Engineer: The target is the antibiotic biosynthesis monooxygenase from Sphingomonas.

Target sequence: MSAWPHVQWRRPIRAKWMRTPYGAFENWETIMSVKIVAFVSVKPGREEAFVAAAQTCIAASRAEPGVLYYDLWREKDGDRRFVFNELYVDDAAVQAHMASDHFKAFGIAARDLAVARPSITIAQAVDVAG

Starting minibinder: SKEERIEEIVERVIDLVDEAKAGRRLLTPEERAEFDALTAEFTRLIREVPDASLAFRLRAAREYFWAHQELKEHEREVREAAQ

Predicted complex (target, then binder):
């Protein structure tokens, strides 16, 4: 097989997927991972409806194999601004999430609850404790 | 340990997918039930291992995700070939 392990293979050696000849590659999984942070400002009086709609999407998203965590926070000192804190195993996992029925359903439900489109930041690892 | 169980689950799921692909077939109902049960157990355990490194959790989740994607694509192809 190819002497170029970083180029040729999406899936590692089958006999023991967690064992490789290159132990220093632990960083590789973190490097491939994708962080998403999304801010949503919610209309006055619609906070409970937003949280309820979000909780359905959160539960389904946490069941996606490519989603490591998917959490909702509320801005501590702000008014009705919520933060989704998400981590995906790679870009393909992000694409799978965005294609999911639960993500699409939440987008429809949230359209009338938010004051504006979400502010979405997609980030890669720089210095992540692991 | 939970880490060892996670490794066992990933290996078993990969074997199920590989066997279905080699046979050019869908998972049997029994295999589907096992795959679904393993998926539920995996997603629960991966969130319950606070002492496992982030790198370990991401690697396990990535391997599991791609096994899932491979099965999905394989079964799509099998169903289309049968039409």
């Amino acid at each position: 097989m190819s002497a170029w392990p970083h180029v040729q293979w999406r899936r590692p050696i089958r006999a023991k997927w967690m064992r490789t000849p290159y132990g220093a590659f632990e960083n590789w999984e973190t490097i491939m991972s994708v962080k998403i942070v999304a801010f949503v400002s919610v209309k006055p009086g619609r906070e409970e409806a937003f949280v309820a709609a979000a909780q359905t999407c959160i539960a389904a998203s946490r069941a996606e194999p490519g989603v490591l965590y998917y959490d909702l926070w509320r801005e501590k000192d702000g008014d009705r601004r919520f933060v989704f804190n998400e981590l995906y195993v790679d870009d393909a996992a992000v694409q799978a999430h965005m294609a999911s029925d639960h993500f699409k359903a939440f987008g429809i439900a949230a359209r009338d609850l938010a004051v504006a489109r979400p502010s979405i930041t997609i980030a890669q690892a720089v210095d992540v404790a692991g | 340990s939970k880490e060892e169980r996670i490794e066992e689950i990933v290996e078993r799921v990969i074997d199920l997918v590989d066997e279905a692909k080699a046979g050019r077939r869908l998972l049997t109902p029994e295999e589907r039930a096992e795959f679904d049960a393993l998926t539920a157990e995996f997603t629960r355990l991966i969130r319950e291992v606070p002492d496992a490194s982030l790198a370990f959790r991401l690697r396990a989740a990535r391997e599991y995700f791609w096994a899932h994607q491979e099965l999905k694509e394989h079964e799509r192809e099998v169903r289309e070939a049968a039409q």

Analyst: Every structure and outcome here is predicted, and none rests on a binding measurement.

Engineer: In the binder, Leu54 touches target Gly130, while Arg59 lies against target Trp17 and Met18, hydrogen-bonds to the Trp17 backbone and forms a salt bridge with Glu29. Does Leu54Phe with Arg59Tyr favour binding or disfavour it?

Analyst: Disfavours it, by prediction. Phe54 reaches target Leu68, Leu87 and Val128 through Gly130, and Tyr59 meets target Trp9, Ile13, Lys16 and Glu29. But the binder shifts, and losing the arginine's polar bonds may outweigh the added packing. The starting design remains the template, the design that candidates are built on.

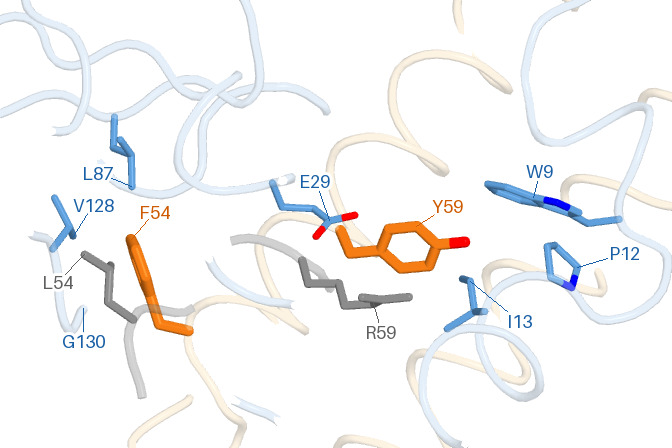
Arg59Tyr and Leu54Phe near target Trp9, Glu29 and Leu87, with old side chains gray, new ones orange and target residues blue. Dashes in these pictures mark polar contacts in a single prediction; the text goes by what most predictions agree on, which may be fewer bonds.

Engineer: Binder Arg47 pairs with target Asp71 but sits against the like-charged target Arg62, and binder Ala60 touches target Trp17. Is the interaction likely to be reinforced by Arg47Glu and Ala60Tyr?

Analyst: No, likely left as is, and the template stays. Glu47 only grazes target Arg62, and Tyr60 finds no lasting partner. Relief from repulsion may offset the lost salt bridge.

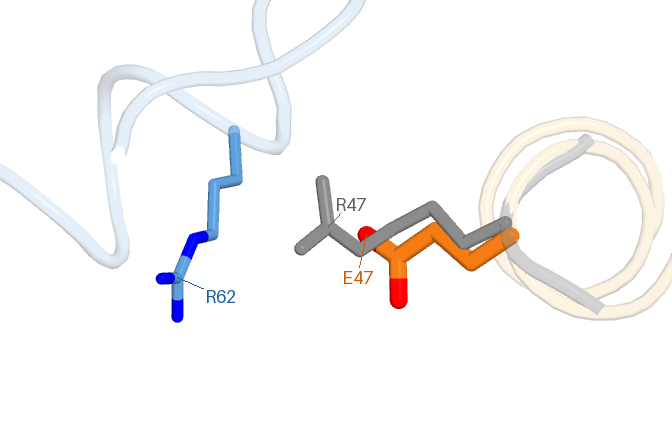
Arg47Glu beside target Arg62, with the old binder overlaid on the new pose.

Engineer: Binder Arg57 rests on target Leu68, and binder Ala61 skims target Pro65, Leu68 and Val89. Do Arg57Tyr and Ala61Lys reduce binding?

Analyst: Yes, they reduce predicted binding. Lys61 hydrogen-bonds to the target backbone at Glu64, Pro65 and Val67, but Tyr57 nearly loses Leu68. A long side chain at 61 may be hard to accommodate despite its new bonds.

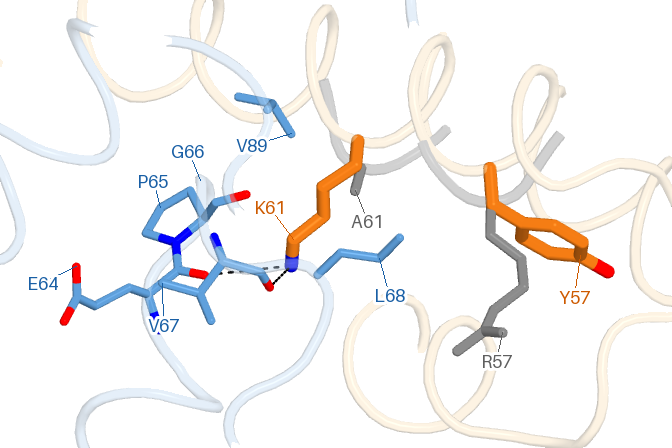
Ala61Lys and Arg57Tyr against target Glu64 through Leu68 and Val89.

Engineer: Binder Thr43 contacts target Ala63, and binder Arg62 lies on target Val89 and pairs with Asp90. After Thr43Glu and Arg62Val, how well does this binder bind?

Analyst: Probably far less well than before. No reliable bound arrangement emerges, so there are no new contacts to interpret. Removing the Asp90 salt bridge is a plausible cause, though Glu43 could contribute.

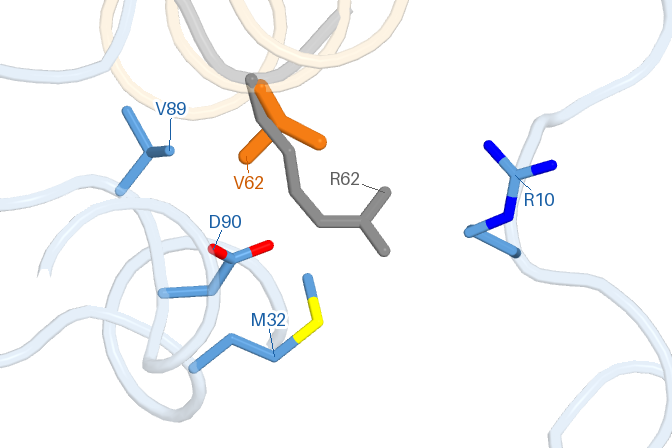
Arg62Val overlaid on the earlier pose, near target Val89 and Asp90.

Engineer: Binder Glu11 touches target Trp17, and binder Asp18 forms a salt bridge with target Arg14. Up, down, or flat: how do Glu11Arg and Asp18Ile affect binding?

Analyst: Flat, as modelled, so neither is kept. Arg11 has no stable contact, Ile18 brushes target Val7, and the binder's first helix slips off Trp17. That helix's starting contacts seem to contribute little.

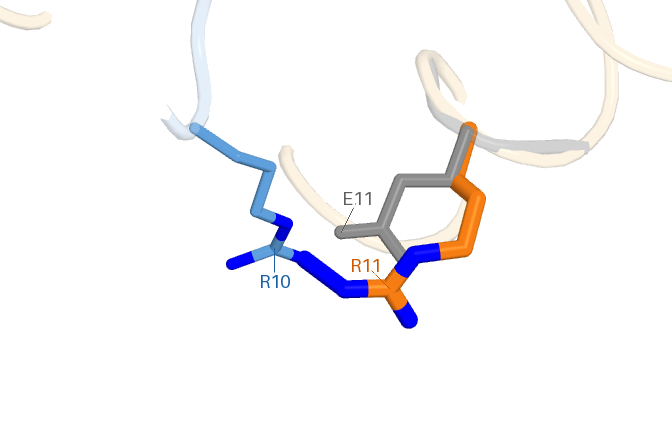
Glu11Arg near target Arg10, with the old binder overlaid on the new pose.

Engineer: I'm thinking about Asp18Glu, at that same salt bridge, with Trp66Tyr. Binder Trp66 hydrogen-bonds to target Asp90 and touches Ala92. Worth it?

Analyst: Not for binding; no change is expected, and the template stands. Tyr66 keeps the Asp90 bond, while Glu18 loses Arg14 as the binder moves. Tyrosine's hydroxyl can apparently replace tryptophan's ring NH as a donor.

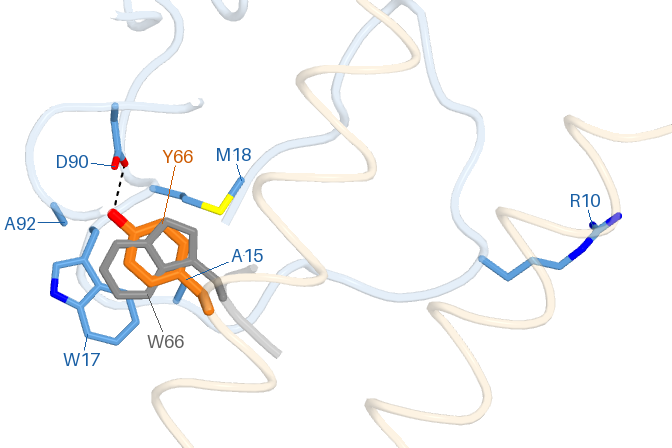
Trp66Tyr with target Asp90, Ala92 and Trp17.

Engineer: Binder Phe56 touches target Met18, and binder Phe65 nestles among target Pro65, Gly66, Val89, Ala92, Ala93 and Ala96. Does Phe56Trp with Phe65His favour binding or disfavour it?

Analyst: Disfavours it, in the model. Trp56 makes no lasting contact, and His65 loses Ala92 and Ala96. The bridge from binder Arg62 to target Asp90 also goes. A smaller, polar ring probably suits this nonpolar patch poorly.

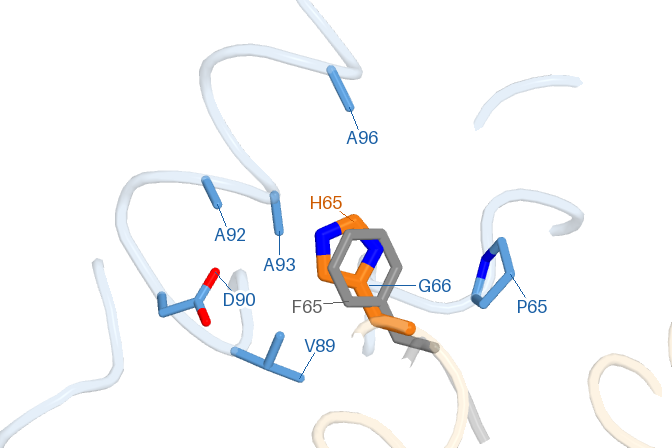
Phe65His among target Pro65, Val89, Ala92 and Ala96.

Engineer: Binder Glu7 lies against target Trp17 and Met18, and binder Leu54 against target Gly130. Are Glu7Asp and Leu54Ala likely to reinforce the interaction?

Analyst: No, they likely undermine it. Asp7 loses its partners, Ala54 only skims target Ala129 and Gly130, and the binder shifts. Both side chains are shorter, so lost packing at either could be responsible.

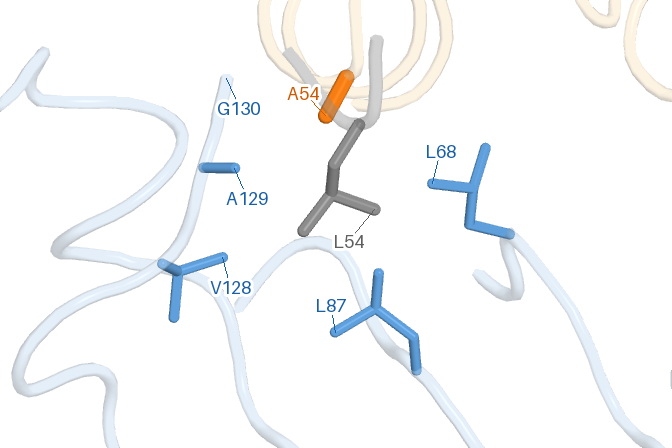
Leu54Ala near target Leu68, Leu87 and Val128 through Gly130.

Engineer: Binder Ser53, in a loop, grazes target Gly130, and binder Trp66 bonds to target Asp90. Do Ser53Thr and Trp66Gly reduce binding?

Analyst: Yes, a reduction is predicted. Thr53 behaves much like serine, but Gly66 has no side chain to offer, and binder Arg62 switches from target Asp90 to Glu29. Losing both links to Asp90 probably matters, and glycine may also loosen the helix.

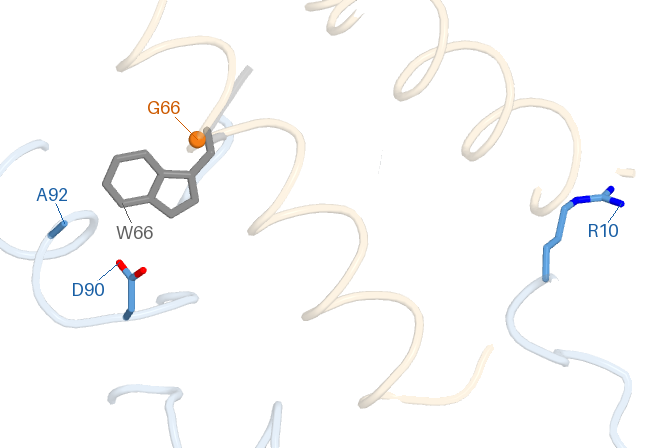
Trp66Gly beside target Arg10, Asp90 and Ala92.

Engineer: Binder Ala61 lightly touches target Pro65, Leu68 and Val89, and binder Arg62 holds target Val89 and Asp90. How well does the candidate with Ala61Ile and Arg62Ile bind?

Analyst: Probably far less well, and it cannot be placed on the target with confidence. Crowding at 61 and a missing salt bridge at 62 may compound each other.

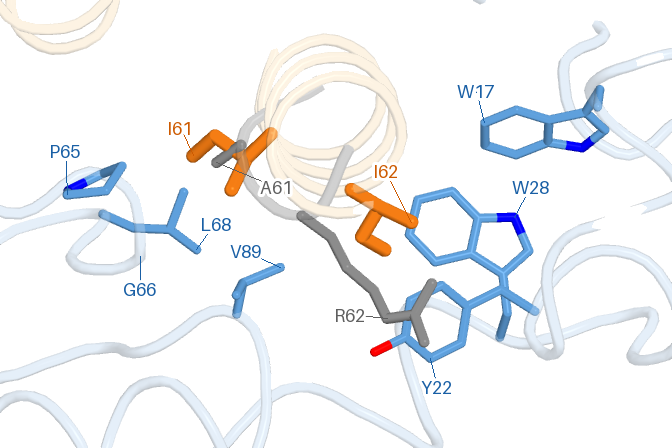
Arg62Ile and Ala61Ile with target Trp28, Pro65, Leu68 and Val89.

Engineer: Binder Phe56 contacts target Met18, and binder Trp66 contacts target Asp90 and Ala92. Up, down, or flat for Phe56Trp together with Trp66Tyr?

Analyst: Up, by prediction, and this becomes the template. Tyr66 hydrogen-bonds to Asp90 and leans on it, while Trp56 has no steady partner. Elsewhere, binder Ile46 gains target Leu68, and binder Arg57 bonds to target Tyr69. Each substitution appears in an earlier pair that brings no gain, so neither earns sole credit, and their own contacts don't explain the improvement.

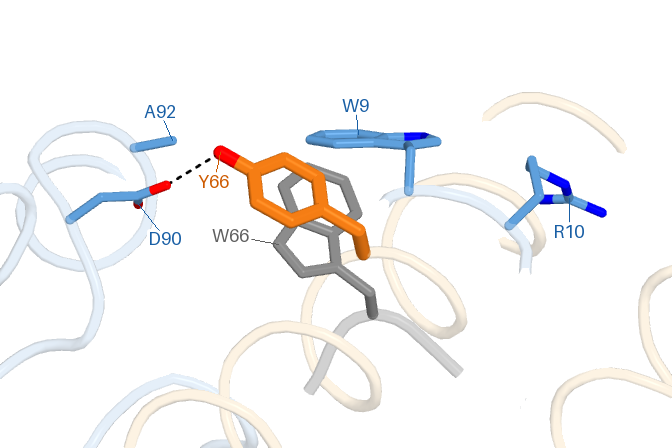
Trp66Tyr near target Trp9, Arg10, Asp90 and Ala92.

Engineer: On this template, Thr43 touches target Ala63, and the binder's loop residue Asp51 has no regular contact. Are Thr43Phe and Asp51Gly worth it?

Analyst: Probably not; binding is predicted to fall. Phe43 spreads over target Ala63, Glu64 and Pro65, but binder Ile46 leaves target Leu68 and binder Arg59 loses its bridge to target Glu29. The ring may disturb the fit, or glycine may slacken the loop.

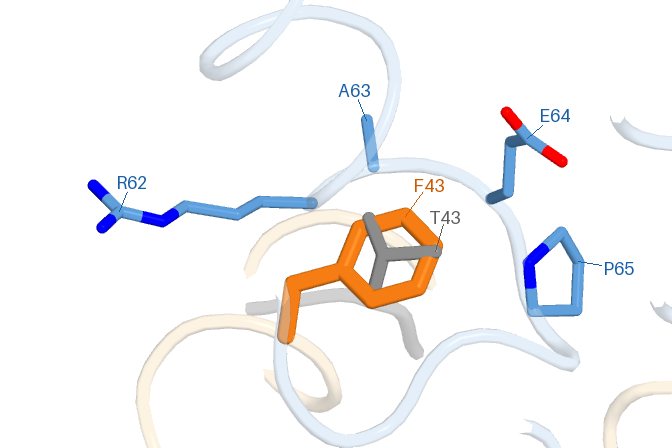
Thr43Phe against target Arg62 through Pro65.

Engineer: Binder Leu58 sits among target Glu29, Ser33, Leu68, Leu87 and Val89, and binder Phe65 covers the patch around target Pro65 and Ala93. Do Leu58Arg and Phe65Val favour binding or disfavour it?

Analyst: They strongly disfavour it in the prediction, which yields no trustworthy complex. Arginine would bring charge into largely greasy surroundings, and valine would cover less than the ring does, so two anchors may be damaged at once.

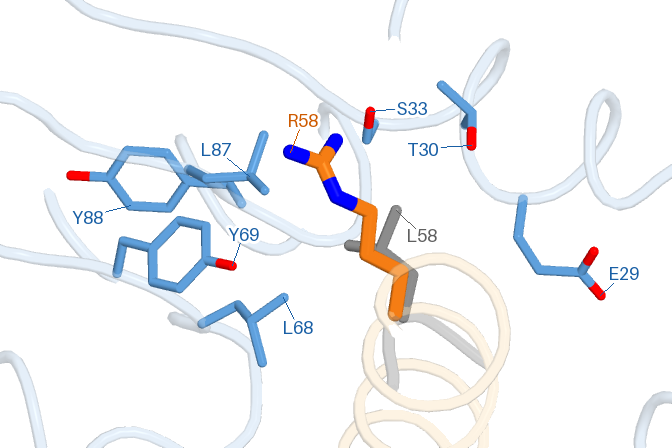
Leu58Arg overlaid on the earlier pose, among target Glu29, Ser33, Leu68 and Leu87.

Engineer: Binder Asp18 has no steady partner in this template, and Phe65 occupies that same patch. Is the interaction likely to be reinforced by Asp18Glu and Phe65Trp?

Analyst: No, likely undermined. Glu18 brushes target Arg14. Trp65 keeps the patch and bonds to target Asp90, but binder Tyr66 loses its own Asp90 bond, and binder Ile46 and Arg57 lose target Leu68 and Tyr69, respectively. The larger ring may fit at its neighbours' expense.

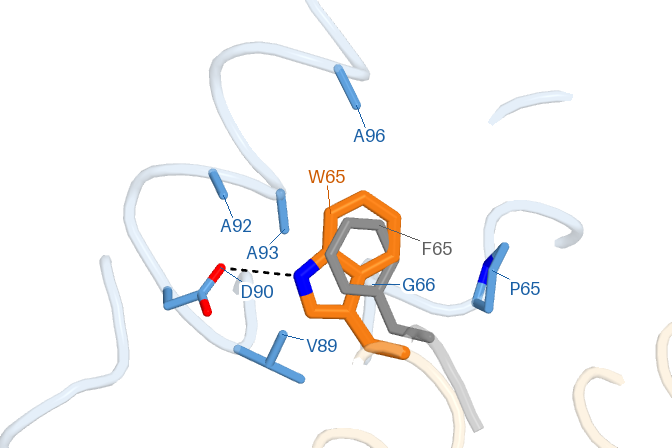
Phe65Trp among target Pro65, Val89, Asp90 and Ala93.

Engineer: Binder Arg47 lies against target Arg62. The binder's own Arg62 touches target Trp28 and Val89 and pairs with Asp90. Do Arg47Lys and Arg62Ile reduce binding?

Analyst: Yes, computed binding drops. In a shifted pose, Lys47 grazes target Arg62 and Leu68, and Ile62 contacts target Trp28, Glu29 and Val89. That packing probably cannot replace the salt bridge.

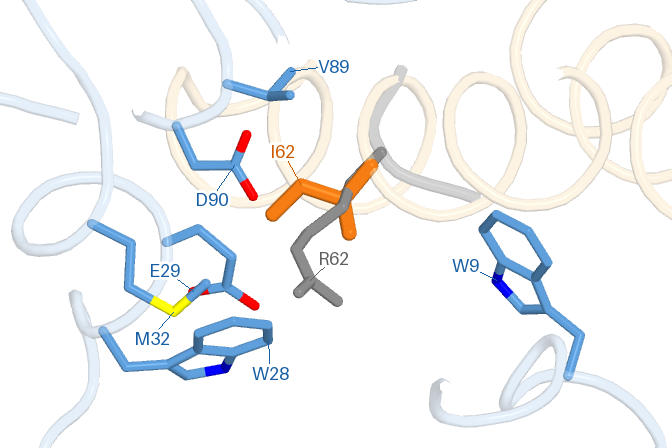
Arg62Ile near target Trp28, Glu29, Val89 and Asp90.

Engineer: Binder Glu63 just reaches target Trp9, and binder Tyr64 rests on target Pro65. After Glu63Leu and Tyr64Met, how well does it bind?

Analyst: Probably far better than before, and this candidate becomes the template. Leu63 packs against target Trp9, Ile13 and Trp17, while Met64 only skims Pro65. The binder shifts, bringing its Glu7 and Val10 onto target Trp9 and its Glu4 onto target Arg10. Leucine plausibly gathers nonpolar side chains that a charged glutamate cannot, though no candidate separates its effect from Met64's.

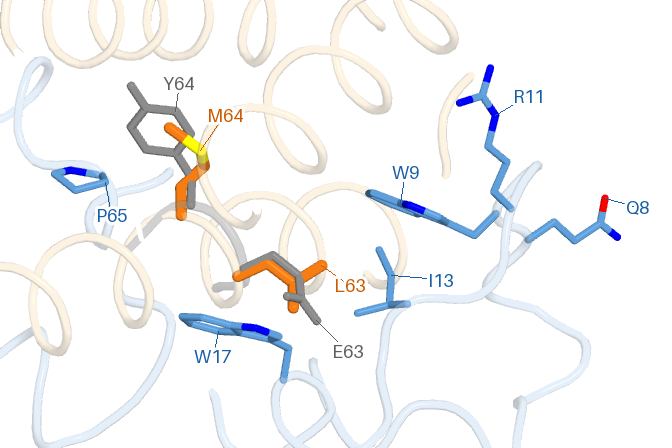
Glu63Leu and Tyr64Met with target Trp9, Ile13, Trp17 and Pro65.

Engineer: Binder Asp18 now pairs with target Arg14 and Lys16 and hydrogen-bonds to Trp17, while binder Ala61 grazes target Pro65 and Val89. Up, down, or flat for Asp18Ala with Ala61Leu?

Analyst: Down, and sharply, as modelled. Ala18 loses those partners, Leu61 presses on target Pro65, Val67 and Leu68, and the first helix gives up links to target Arg10 and Arg11. Lost charge pairing and bulk at 61 could each unseat the binder.

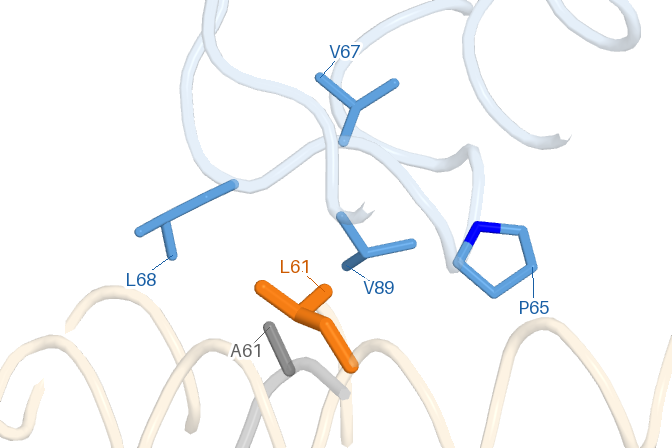
Ala61Leu against target Pro65, Val67, Leu68 and Val89.

Engineer: I'm thinking about Phe65His and Tyr66Glu, where the binder covers the nonpolar patch and bonds to target Asp90. Worth it?

Analyst: Probably not; binding is predicted to fall steeply. His65 retains only target Gly66, Val89 and Ala93, and Glu66 puts a negative charge beside Asp90. Repulsion and thinner packing likely add up.

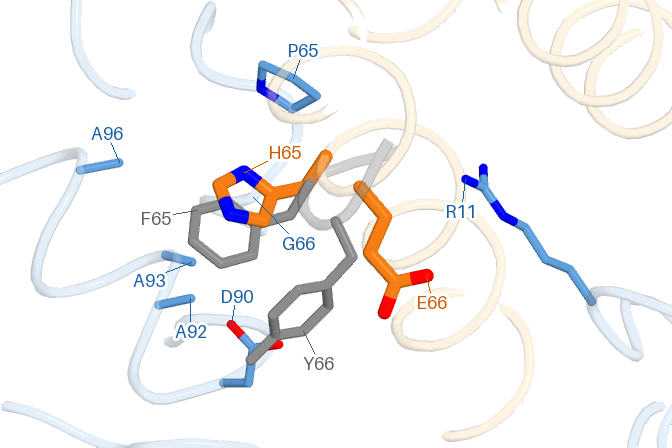
Phe65His and Tyr66Glu near target Pro65, Asp90 and Ala93.

Engineer: Which design comes out best overall?

Analyst: The template carrying Phe56Trp, Glu63Leu, Tyr64Met and Trp66Tyr. It is predicted to bind far better than the start, with a confidently modelled interface.

Final sequence: SKEERIEEIVERVIDLVDEAKAGRRLLTPEERAEFDALTAEFTRLIREVPDASLAWRLRAARLMFYAHQELKEHEREVREAAQ

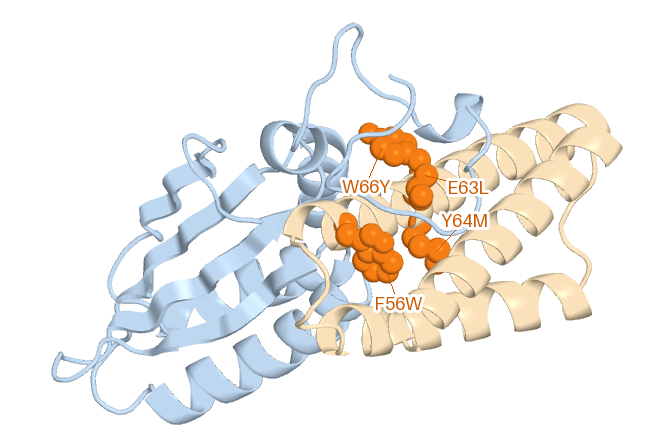
The whole final complex, with the target pale blue, the binder pale orange and side chains that differ from the start as orange spheres.

Engineer: What does this target want from a binder?

Analyst: The predictions favour a nonpolar core on the binder's third helix: Leu58 against target Leu68, Leu87 and Val89, Phe65 on the patch around target Pro65 and Ala93, and Leu63 among target Trp9, Ile13 and Trp17. In the final pose, binder Trp56 also meets target Val7 and Trp9. Target Asp90 is best served by a positive Arg62 and an aromatic hydrogen-bond donor such as Tyr66 on the binder. Along the first helix, the acidic Glu4, Glu11, Asp15 and Asp18 complement target Arg10, Arg11, Arg14 and Lys16.

Because the substitutions come in pairs, rules for single binder positions are inferences. Still, the predictions favour keeping 61 small and 65 a phenylalanine, and avoiding charge at 58, nonpolar replacements at 62, and glycine or an acid at 66. They also argue against extra packing that costs established polar bonds.